# An antibody interface with a UmuC domain-containing protein

The target was a UmuC domain-containing protein from malvids, possibly a single domain of it. The site was largely helical, with tyrosines and many charged side chains, bordered by loops. No binding was measured: every structure and outcome described here was computed.

Target sequence: MPGFIACKLCPELIFVPTDFKKYNYYSDLTRKVFRNYDPNFMAASLDEAYLDITEVCRERGITSAEIAEELRSRVYEETGLTCSAGVAANRLLAKVLLDVS

Starting antibody Fv: VH: DVQLQESGPSLVKPSQTLSLTCSVTGDSIEYRKWSWIRKFPGNRLEYMGYVGYNGSTSYNPSLKSRISITRDTSKNQYYLDLNSVTTEDTATYYCANYPFKYWGQGTLVTVSA VL: DIVLTQSPATLSVTPGNSVSLSCRASQSVSTHLHWYQQKSHESPRLLIKYASLRESGIPSRFRGRGRGTRFRLSINSVETEDFGMYFCQQSRSHPPTFGGGTKLEIK

This is the structural model for those sequences.
Amino acid sequence: MPGFIACKLCPELIFVPTDFKKYNYYSDLTRKVFRNYDPNFMAASLDEAYLDITEVCRERGITSAEIAEELRSRVYEETGLTCSAGVAANRLLAKVLLDVS
Amino acid sequence: DVQLQESGPSLVKPSQTLSLTCSVTGDSIEYRKWSWIRKFPGNRLEYMGYVGYNGSTSYNPSLKSRISITRDTSKNQYYLDLNSVTTEDTATYYCANYPFKYWGQGTLVTVSA
Amino acid sequence: DIVLTQSPATLSVTPGNSVSLSCRASQSVSTHLHWYQQKSHESPRLLIKYASLRESGIPSRFRGRGRGTRFRLSINSVETEDFGMYFCQQSRSHPPTFGGGTKLEIK
Repeated sequence: MPGFIACKLCPELIFVPTDFKKYNYYSDLTRKVFRNYDPNFMAASLDEAYLDITEVCRERGITSAEIAEELRSRVYEETGLTCSAGVAANRLLAKVLLDVS
Repeated sequence: DVQLQESGPSLVKPSQTLSLTCSVTGDSIEYRKWSWIRKFPGNRLEYMGYVGYNGSTSYNPSLKSRISITRDTSKNQYYLDLNSVTTEDTATYYCANYPFKYWGQGTLVTVSA
Repeated sequence: DIVLTQSPATLSVTPGNSVSLSCRASQSVSTHLHWYQQKSHESPRLLIKYASLRESGIPSRFRGRGRGTRFRLSINSVETEDFGMYFCQQSRSHPPTFGGGTKLEIK
């Protein structure tokens, strides 16, 4: 049973360290995508979040791997930035899987 | 409201370069990806490429040796250059964002001697 | 390149009846299949993204389903404004590719 995605943005070389306007802009775009999958997602930082995808997997009849792939594609389409994702039954395990990837 | 408008010549001779401009209003081109797509006679659509943040590009491999997409953020415009055209490049050319939600009206370019 | 094959090439329907359009991919595109409408002398219009997600402003009579290699677009109770060309497009593999289209015409 799918449960959670831990997702982290992997910024391209277009960010400068102190350009918070660009960080916020891309974070806002990314969070709009996340809300379509879990309206109550947990933002851990500007570049990292946890989503409970159990309901969207059930509603759409697709696997958690398919949702994760779709989510990463939509984030890339909206921002031009790639992201890493860990998928597991709980937040802690999803975070562990994200960190080894 | 985002609007895109193609401009450029409607007739180009074989072996020359096809050059088109897309003018964008209602949004800055700085933060989005901006693409070119063409529709051949017979209704076949082909993605050509995009230009995105900091001028980064992605091209259809079938066109990579001939295509260049560039932008000018001060004019809020982006451009298509397609080199060494043949009659098989005759098509309606569209500008569009990426992913392809907003489209221009399209411009027919005929390649003929 | 991923080839998308749309069928039928032409579909004749009386307004008020329902139709289903098919798109088959040469290899799996997961859920990354999108549908467009193009009427005569107009630009393509995005209808459905990611197999089943209706774009804002698109009437609920348009419904998409499918995953992997087989996808369908359904139009319940076709209206006169619905006649035109319909294209599927995949975005899973570079380059994005389009299907050959289905022409929906009045019977």

The prefixes H: and L: mark the binder's heavy and light chains, each numbered sequentially; unprefixed residues belong to the target. Each variant was compared with the reference, the best design up to that point, and its mutations were carried forward only where stated.

## CDR-L2 and the heavy-chain loops

The first variant combined L:Tyr50Glu, L:Leu53Gly and L:Ser91Thr, and predicted affinity decreased sharply. No reliable pose emerged. In the starting design, L:Tyr50 had packed against Glu70 and Arg74 and hydrogen-bonded to Glu77 and Arg60, while L:Leu53 rested on Arg60. Losing this packing and placing a carboxylate near two glutamates were plausible causes.

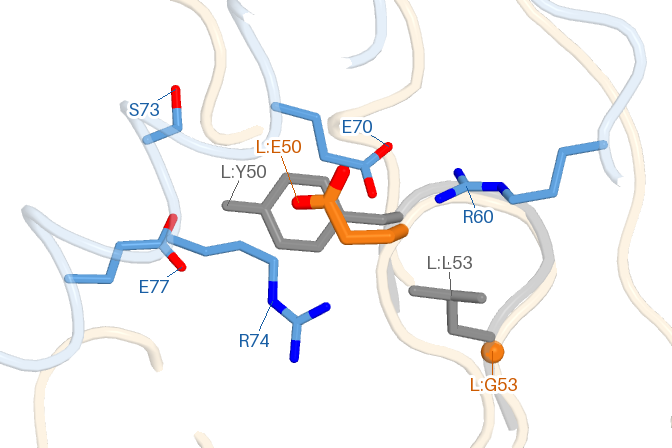
L:Tyr50Glu and L:Leu53Gly, overlaid on the earlier pose near Arg60, Glu70, Arg74 and Glu77, with old side chains gray, new ones orange and target residues blue. The close-ups each come from a single predicted structure, whose polar contacts are dashed; some don't hold up in repeat predictions, and the text doesn't count them.

With H:Arg32Lys, H:Lys33His and H:Tyr53Asn, computed binding went up. H:His33 packed against Tyr76 and Gly80, where lysine had bonded to the Tyr76 backbone. H:Asn53 exchanged the tyrosine's contacts at Ile14 and Lys22 for hydrogen bonds to Tyr26 and the backbone of Thr79 and Gly80, while H:Lys32 only grazed the target. Compact side chains may have fitted this loop better, and the variant became the reference.

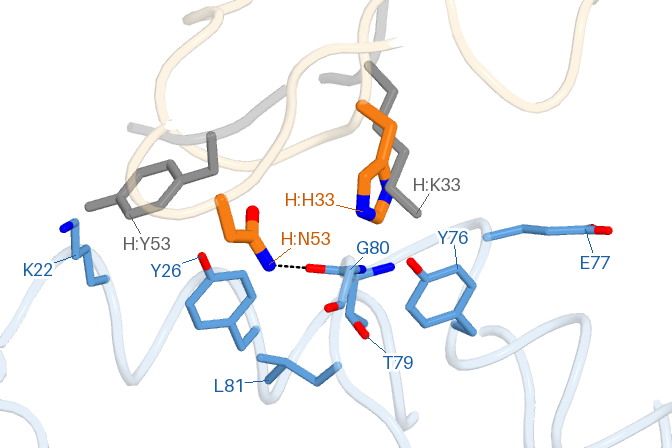
H:Tyr53Asn and H:Lys33His with Lys22, Tyr26, Tyr76, Thr79 and Gly80.

Together, H:Tyr31Trp, H:Asn53Glu and L:Tyr50Asn were predicted to impair binding severely. The complex could not be modelled with confidence. Besides the contacts of H:Asn53 and L:Tyr50, the mutations put at risk the packing of H:Tyr31 against Lys22, Tyr25 and Tyr26.

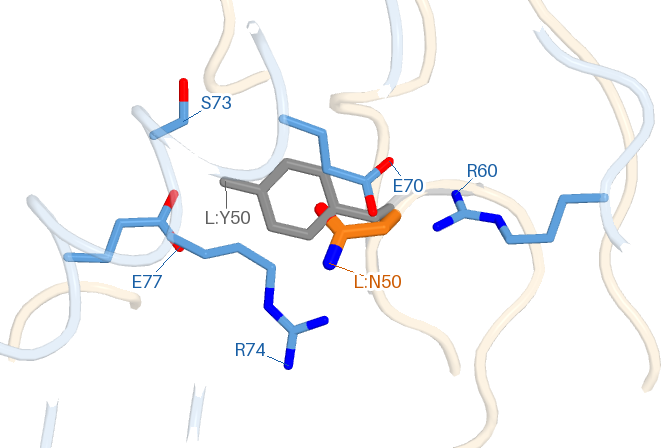
L:Tyr50Asn, overlaid on the earlier pose beside Glu70, Arg74 and Glu77.

The pair L:Tyr50Ala and L:Ser52Ile was expected to hurt binding. Of the tyrosine's partners, alanine retained only Glu70. L:Ile52 gained packing against Arg60, apparently too little to replace a ring spanning several helix residues.

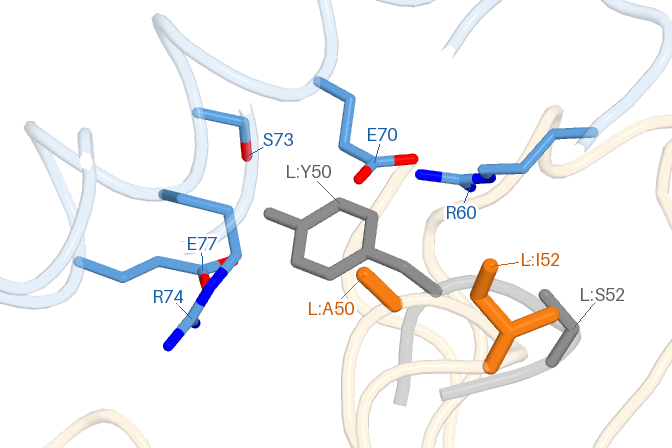
L:Tyr50Ala and L:Ser52Ile near Arg60, Glu70, Arg74 and Glu77.

## The interface rim and the CDR3 loops

Computed binding went down steeply with H:Lys32Arg, L:Ser30Lys and L:Leu53Ile, and the pose became uncertain. Of the original residues, only L:Leu53 had made a substantial contact, with Arg60, so the contacts did not explain a loss this large.

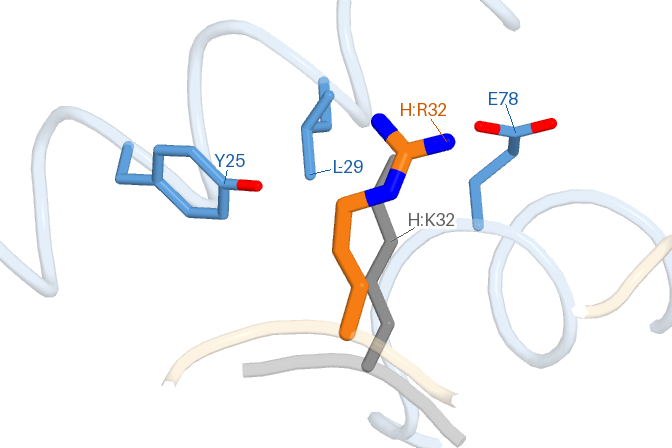
H:Lys32Arg beside Tyr25, Leu29 and Glu78.

A variant carrying H:Asp27Ser, H:Tyr98Trp and L:Ser30Asp was computed to be unfavorable. The heavy-chain positions made little contact before or after. L:Asp30, however, brought a negative charge close to Glu66, and both L:His32 and L:Arg92 lost hold of Glu69, suggesting repulsion from this acidic patch.

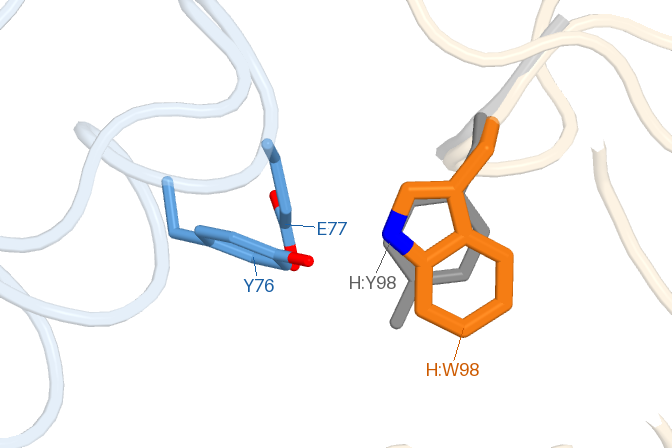
H:Tyr98Trp beside Tyr76 and Glu77.

When L:Tyr50Glu was paired with L:Ser91Arg, predicted affinity decreased greatly. No dependable pose was found. L:Ser91 had only brushed Glu77, and a positive charge there evidently could not offset replacing the tyrosine ring with an acid.

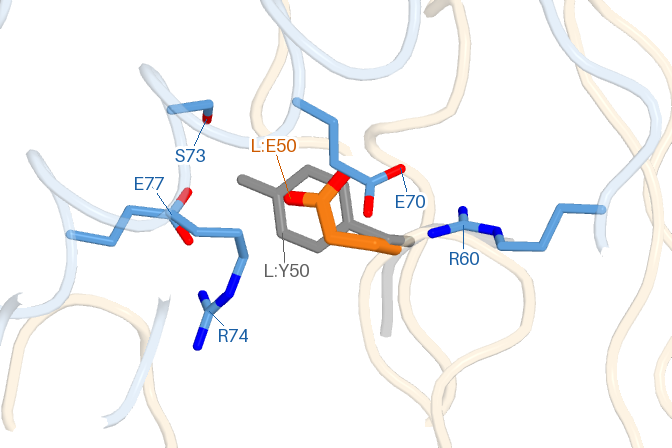
L:Tyr50Glu near Arg60, Glu70, Arg74 and Glu77.

H:Pro99Ala and L:Pro96Lys were jointly predicted to improve binding. H:Ala99 packed against Glu77 as proline had, L:Lys96 made no persistent contact, and neighboring H:Tyr98 gained packing against Tyr76. Removing the prolines may have let the loops settle differently. This variant became the reference.

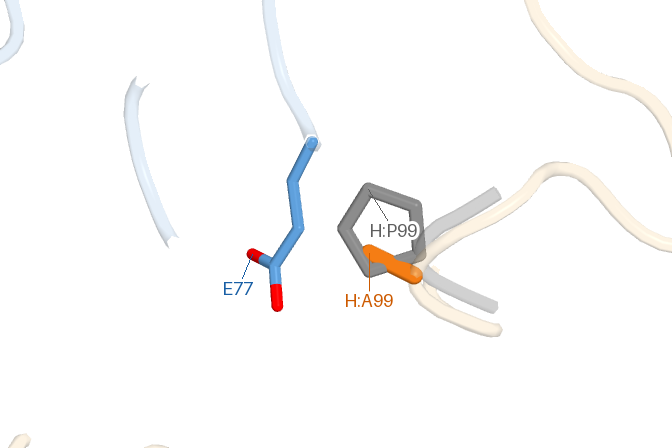
H:Pro99Ala beside Glu77.

Predicted affinity decreased with L:Leu53Lys, L:Ser91Arg and L:Arg92Tyr. L:Arg91 formed a salt bridge with Glu77, but L:Tyr92 replaced the one at Glu69 with a hydrogen bond and packing. L:Lys53 gave up the leucine's packing on Arg60 and approached the like-charged Arg74, while L:Tyr50 lost its bond to Arg60. These costs probably outweighed the new ion pair.

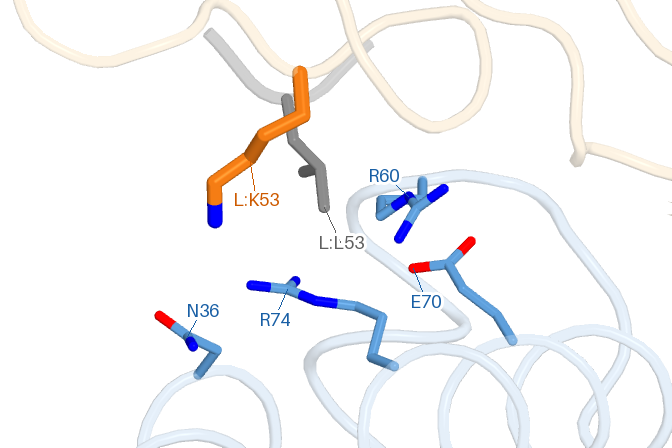
L:Leu53Lys among Asn36, Arg60, Glu70 and Arg74.

The combination of H:Phe100Leu, L:His32Leu and L:Ser52Asp was expected to help binding. L:Asp52 turned a glancing contact with Arg60 into a salt bridge, and L:Leu32 packed against Glu70 and Ser73, whereas histidine had rested on Glu69. H:100 made no steady contact in either form. CDR-H1 gained packing on Tyr25, although L:Tyr50 lost its hydrogen bond to Glu77. Charge pairing and new packing may both have contributed, and all three mutations entered the reference.

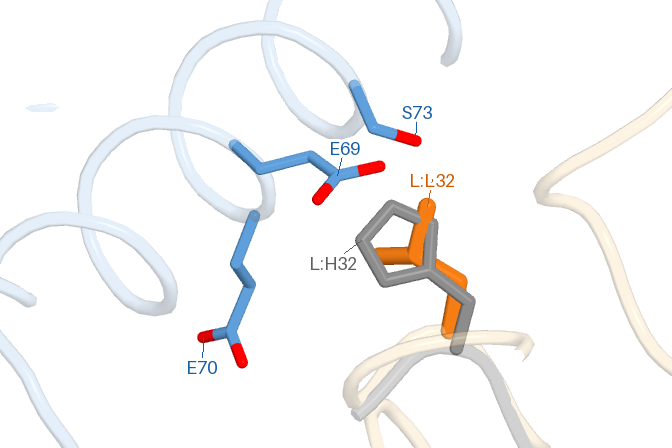
L:His32Leu with Glu69, Glu70 and Ser73.

## Around Tyr76, Gly80 and Arg60

H:Lys32Arg, H:Asn54Asp and H:Tyr98Phe left computed binding essentially unchanged. H:Arg32 hydrogen-bonded to Tyr25 and the Glu78 backbone, but H:His33 lost its bond to Tyr76. H:Asp54 still lay against Leu13, and H:Phe98 against Tyr76 and Glu77, suggesting that the hydroxyl at H:98 was dispensable.

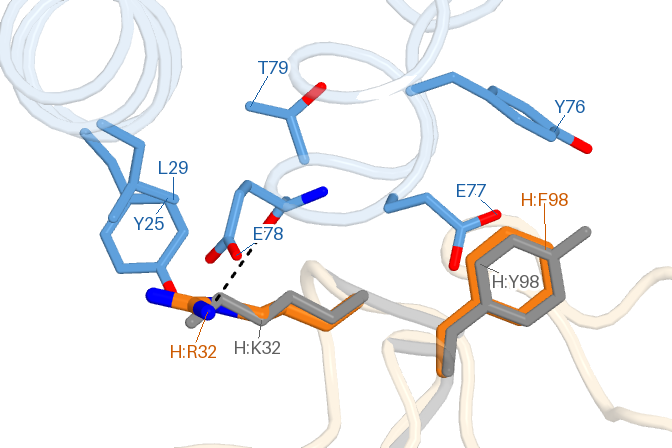
H:Lys32Arg and H:Tyr98Phe with Tyr25, Leu29, Tyr76, Glu77 and Glu78.

For H:Asn53Gln, H:Ala99Ser and L:Leu53Ile, computed binding went down. The longer H:Gln53 bonded to Lys22 instead of the Thr79 and Gly80 backbone, and H:His33 lost its bond to Gly80. The β-branched L:Ile53 no longer packed against Arg60, while H:Ser99 changed little. Both ends of the interface may thus have loosened.

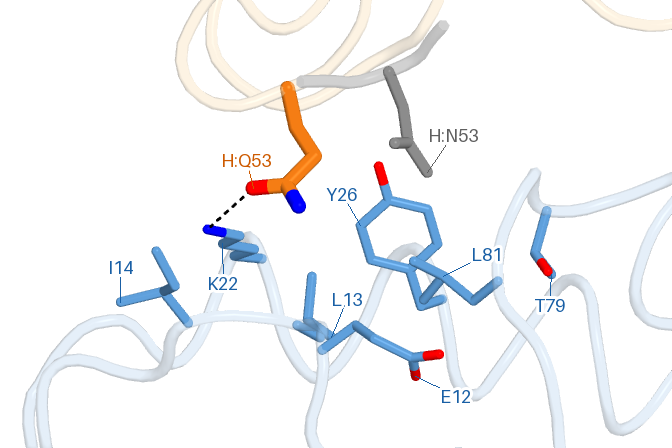
H:Asn53Gln among Ile14, Lys22, Tyr26 and Thr79.

Predicted affinity held steady with H:Asn53Leu and L:Arg92Lys. Leucine traded the backbone hydrogen bonds for packing against Ile14 and Gly80, and lysine preserved the salt bridge with Glu69. The asparagine's bonds therefore seemed replaceable by a nonpolar side chain of similar size.

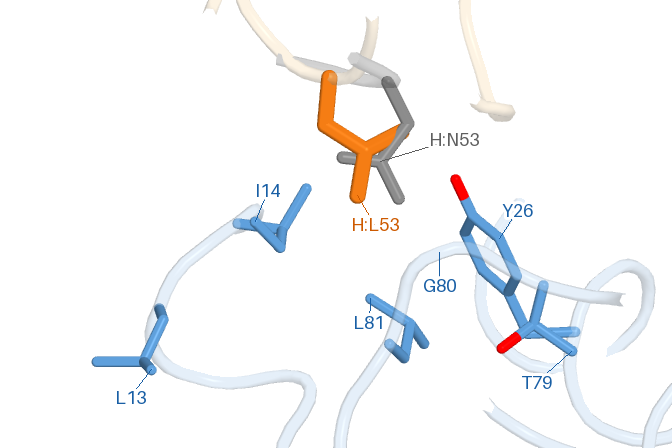
H:Asn53Leu near Ile14, Thr79 and Gly80.

L:Asp52Glu with L:Ser91Ala was computed to be about neutral. Glutamate kept the salt bridge with Arg60 and added packing, and L:91 still only skimmed Ser73 and Glu77, though contacts with Thr79 and Ile62 lapsed elsewhere. Either acid appeared able to serve Arg60.

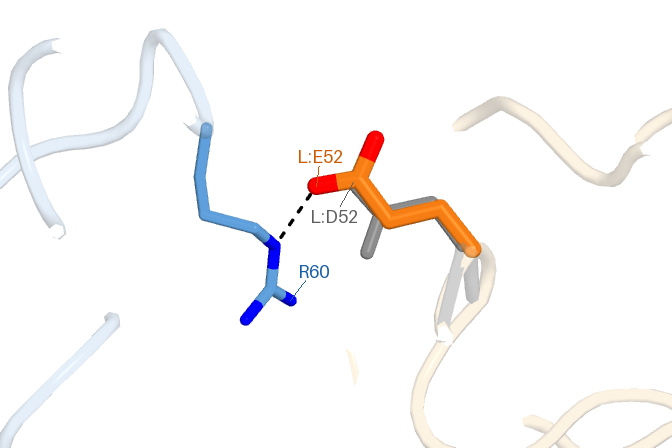
L:Asp52Glu beside Arg60.

## CDR-H1 and the light chain's helix contacts

Introducing H:Asp27Phe, H:Tyr98Arg and L:Ser30Arg was predicted to impair binding strongly. H:Phe27 found no partner. H:Arg98 bonded to the backbone of Tyr76 and Glu77, where tyrosine had packed, and L:Arg30 reached Glu69 and Ser73. Yet the pose shifted and H:His33 lost Tyr76, so the new bonds probably came at the expense of the overall fit.

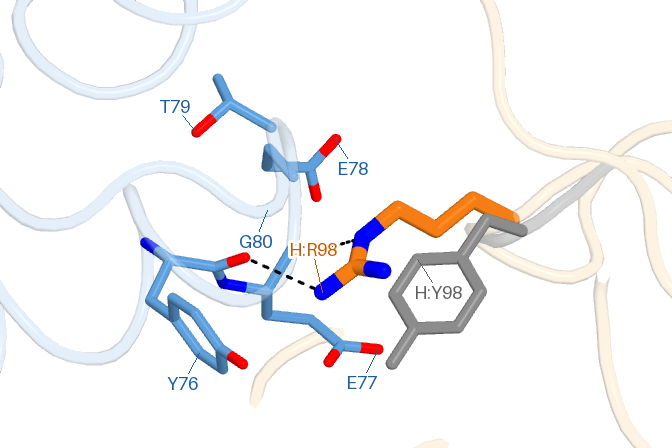
H:Tyr98Arg near Tyr76, Glu77 and Gly80, with the old binder overlaid on the new pose.

H:Asp27Thr, H:His33Tyr and L:Leu32Gly were together computed to be highly unfavorable. H:Tyr33 retained packing on Gly80 but lost Tyr76 and both histidine hydrogen bonds. L:Gly32 had no side chain to offer Glu70 and Ser73, and H:Thr27 stayed clear of the target. CDR-H1 also lost packing on Leu29; renewed contacts with Glu77 apparently did not compensate.

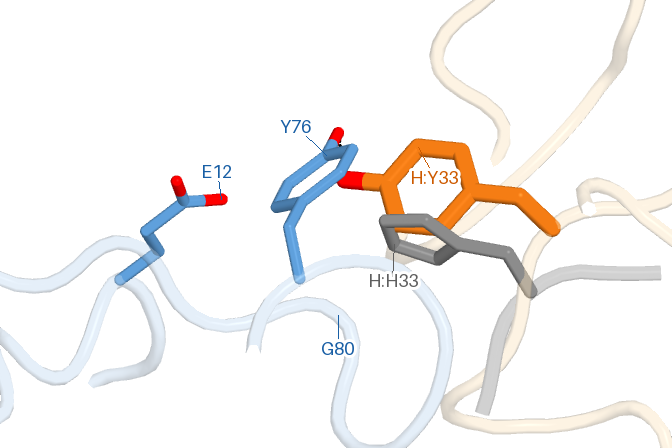
H:His33Tyr beside Tyr76 and Gly80.

A large decrease in predicted affinity followed H:His33Leu, H:Asn54Trp and L:Tyr50Gln. H:Leu33 preserved the packing against Tyr76 and Gly80 but could not form the histidine's hydrogen bonds. H:Trp54 lost Leu13, and a salt bridge that L:Lys96 made with Glu77 in the reference disappeared. L:Gln50 kept the tyrosine's partners, though perhaps with less buried surface.

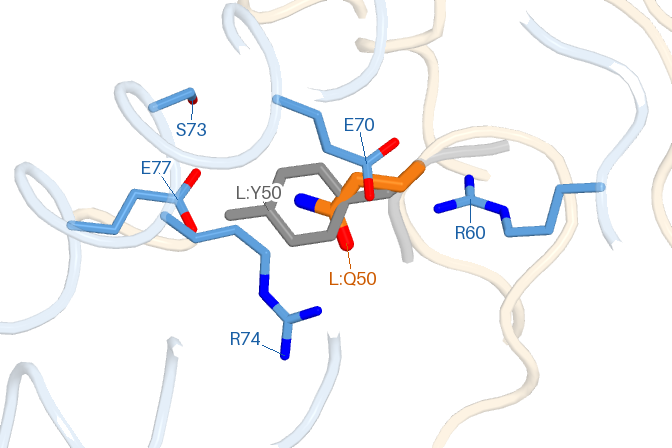
L:Tyr50Gln near Arg60, Glu70 and Arg74.

L:Ser30Arg with L:Tyr50Leu was expected to hurt binding badly. No convincing pose remained. Leucine may have been a poor substitute for the flat ring against Glu70 and Arg74, but L:Ser30Arg had already appeared in a strongly disfavored variant, so either mutation could have been responsible.

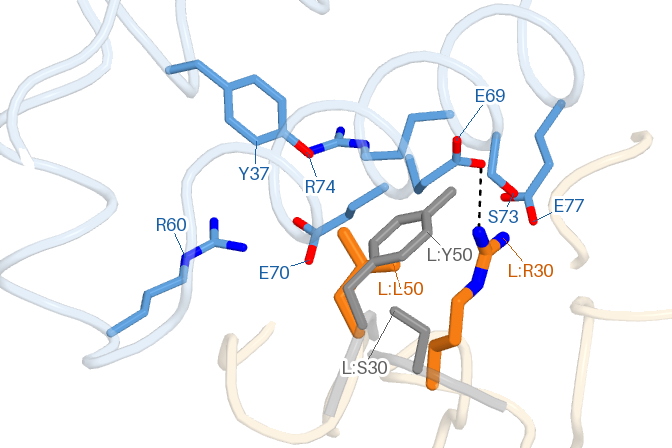
L:Tyr50Leu and L:Ser30Arg near Arg60, Glu69, Glu70 and Arg74.

## What the predictions favored

The best design combined H:Arg32Lys, H:Lys33His, H:Tyr53Asn, H:Pro99Ala, H:Phe100Leu, L:His32Leu, L:Ser52Asp and L:Pro96Lys. Its interface was modelled with confidence, and its predicted binding was far better than that of the start.

Final sequence: VH: DVQLQESGPSLVKPSQTLSLTCSVTGDSIEYKHWSWIRKFPGNRLEYMGYVGNNGSTSYNPSLKSRISITRDTSKNQYYLDLNSVTTEDTATYYCANYALKYWGQGTLVTVSA VL: DIVLTQSPATLSVTPGNSVSLSCRASQSVSTLLHWYQQKSHESPRLLIKYADLRESGIPSRFRGRGRGTRFRLSINSVETEDFGMYFCQQSRSHPKTFGGGTKLEIK

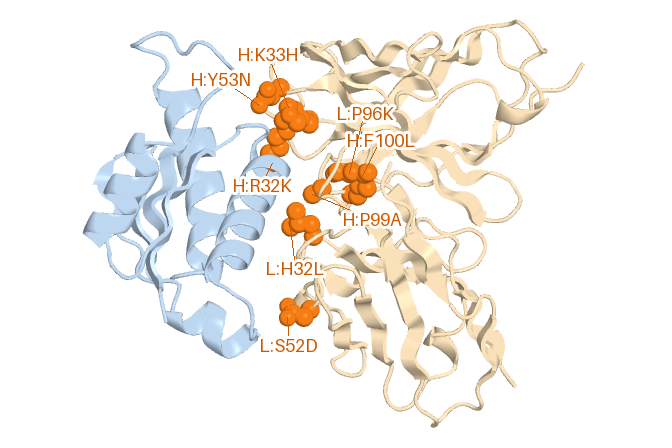
The final complex, with the target pale blue, the binder pale orange and side chains differing from the start as orange spheres.

Because mutations always came in groups, preferences at single positions remained inferences. On the heavy chain, the predictions favored histidine at H:33, which both packed and hydrogen-bonded at Tyr76 and Gly80, an aromatic ring at H:98 (tyrosine or phenylalanine), and a medium-sized asparagine or leucine at H:53. H:Tyr31 and H:Lys32 covered the Tyr25 helix, and H:Tyr50 bonded to Tyr76.

On the light chain, they favored tyrosine at L:50 against Glu70 and Arg74, leucines at L:32 and L:53 for packing, and complementary charges: an acid at L:52 for Arg60, and basic residues at L:67, L:92 and L:96 for Glu66, Glu69 and Glu77. They argued against replacing L:Tyr50, L:Leu53 or H:His33, putting a charge at L:30, and adding like charges near Glu66 or Arg74. New salt bridges were not expected to pay when they came with the loss of established contacts.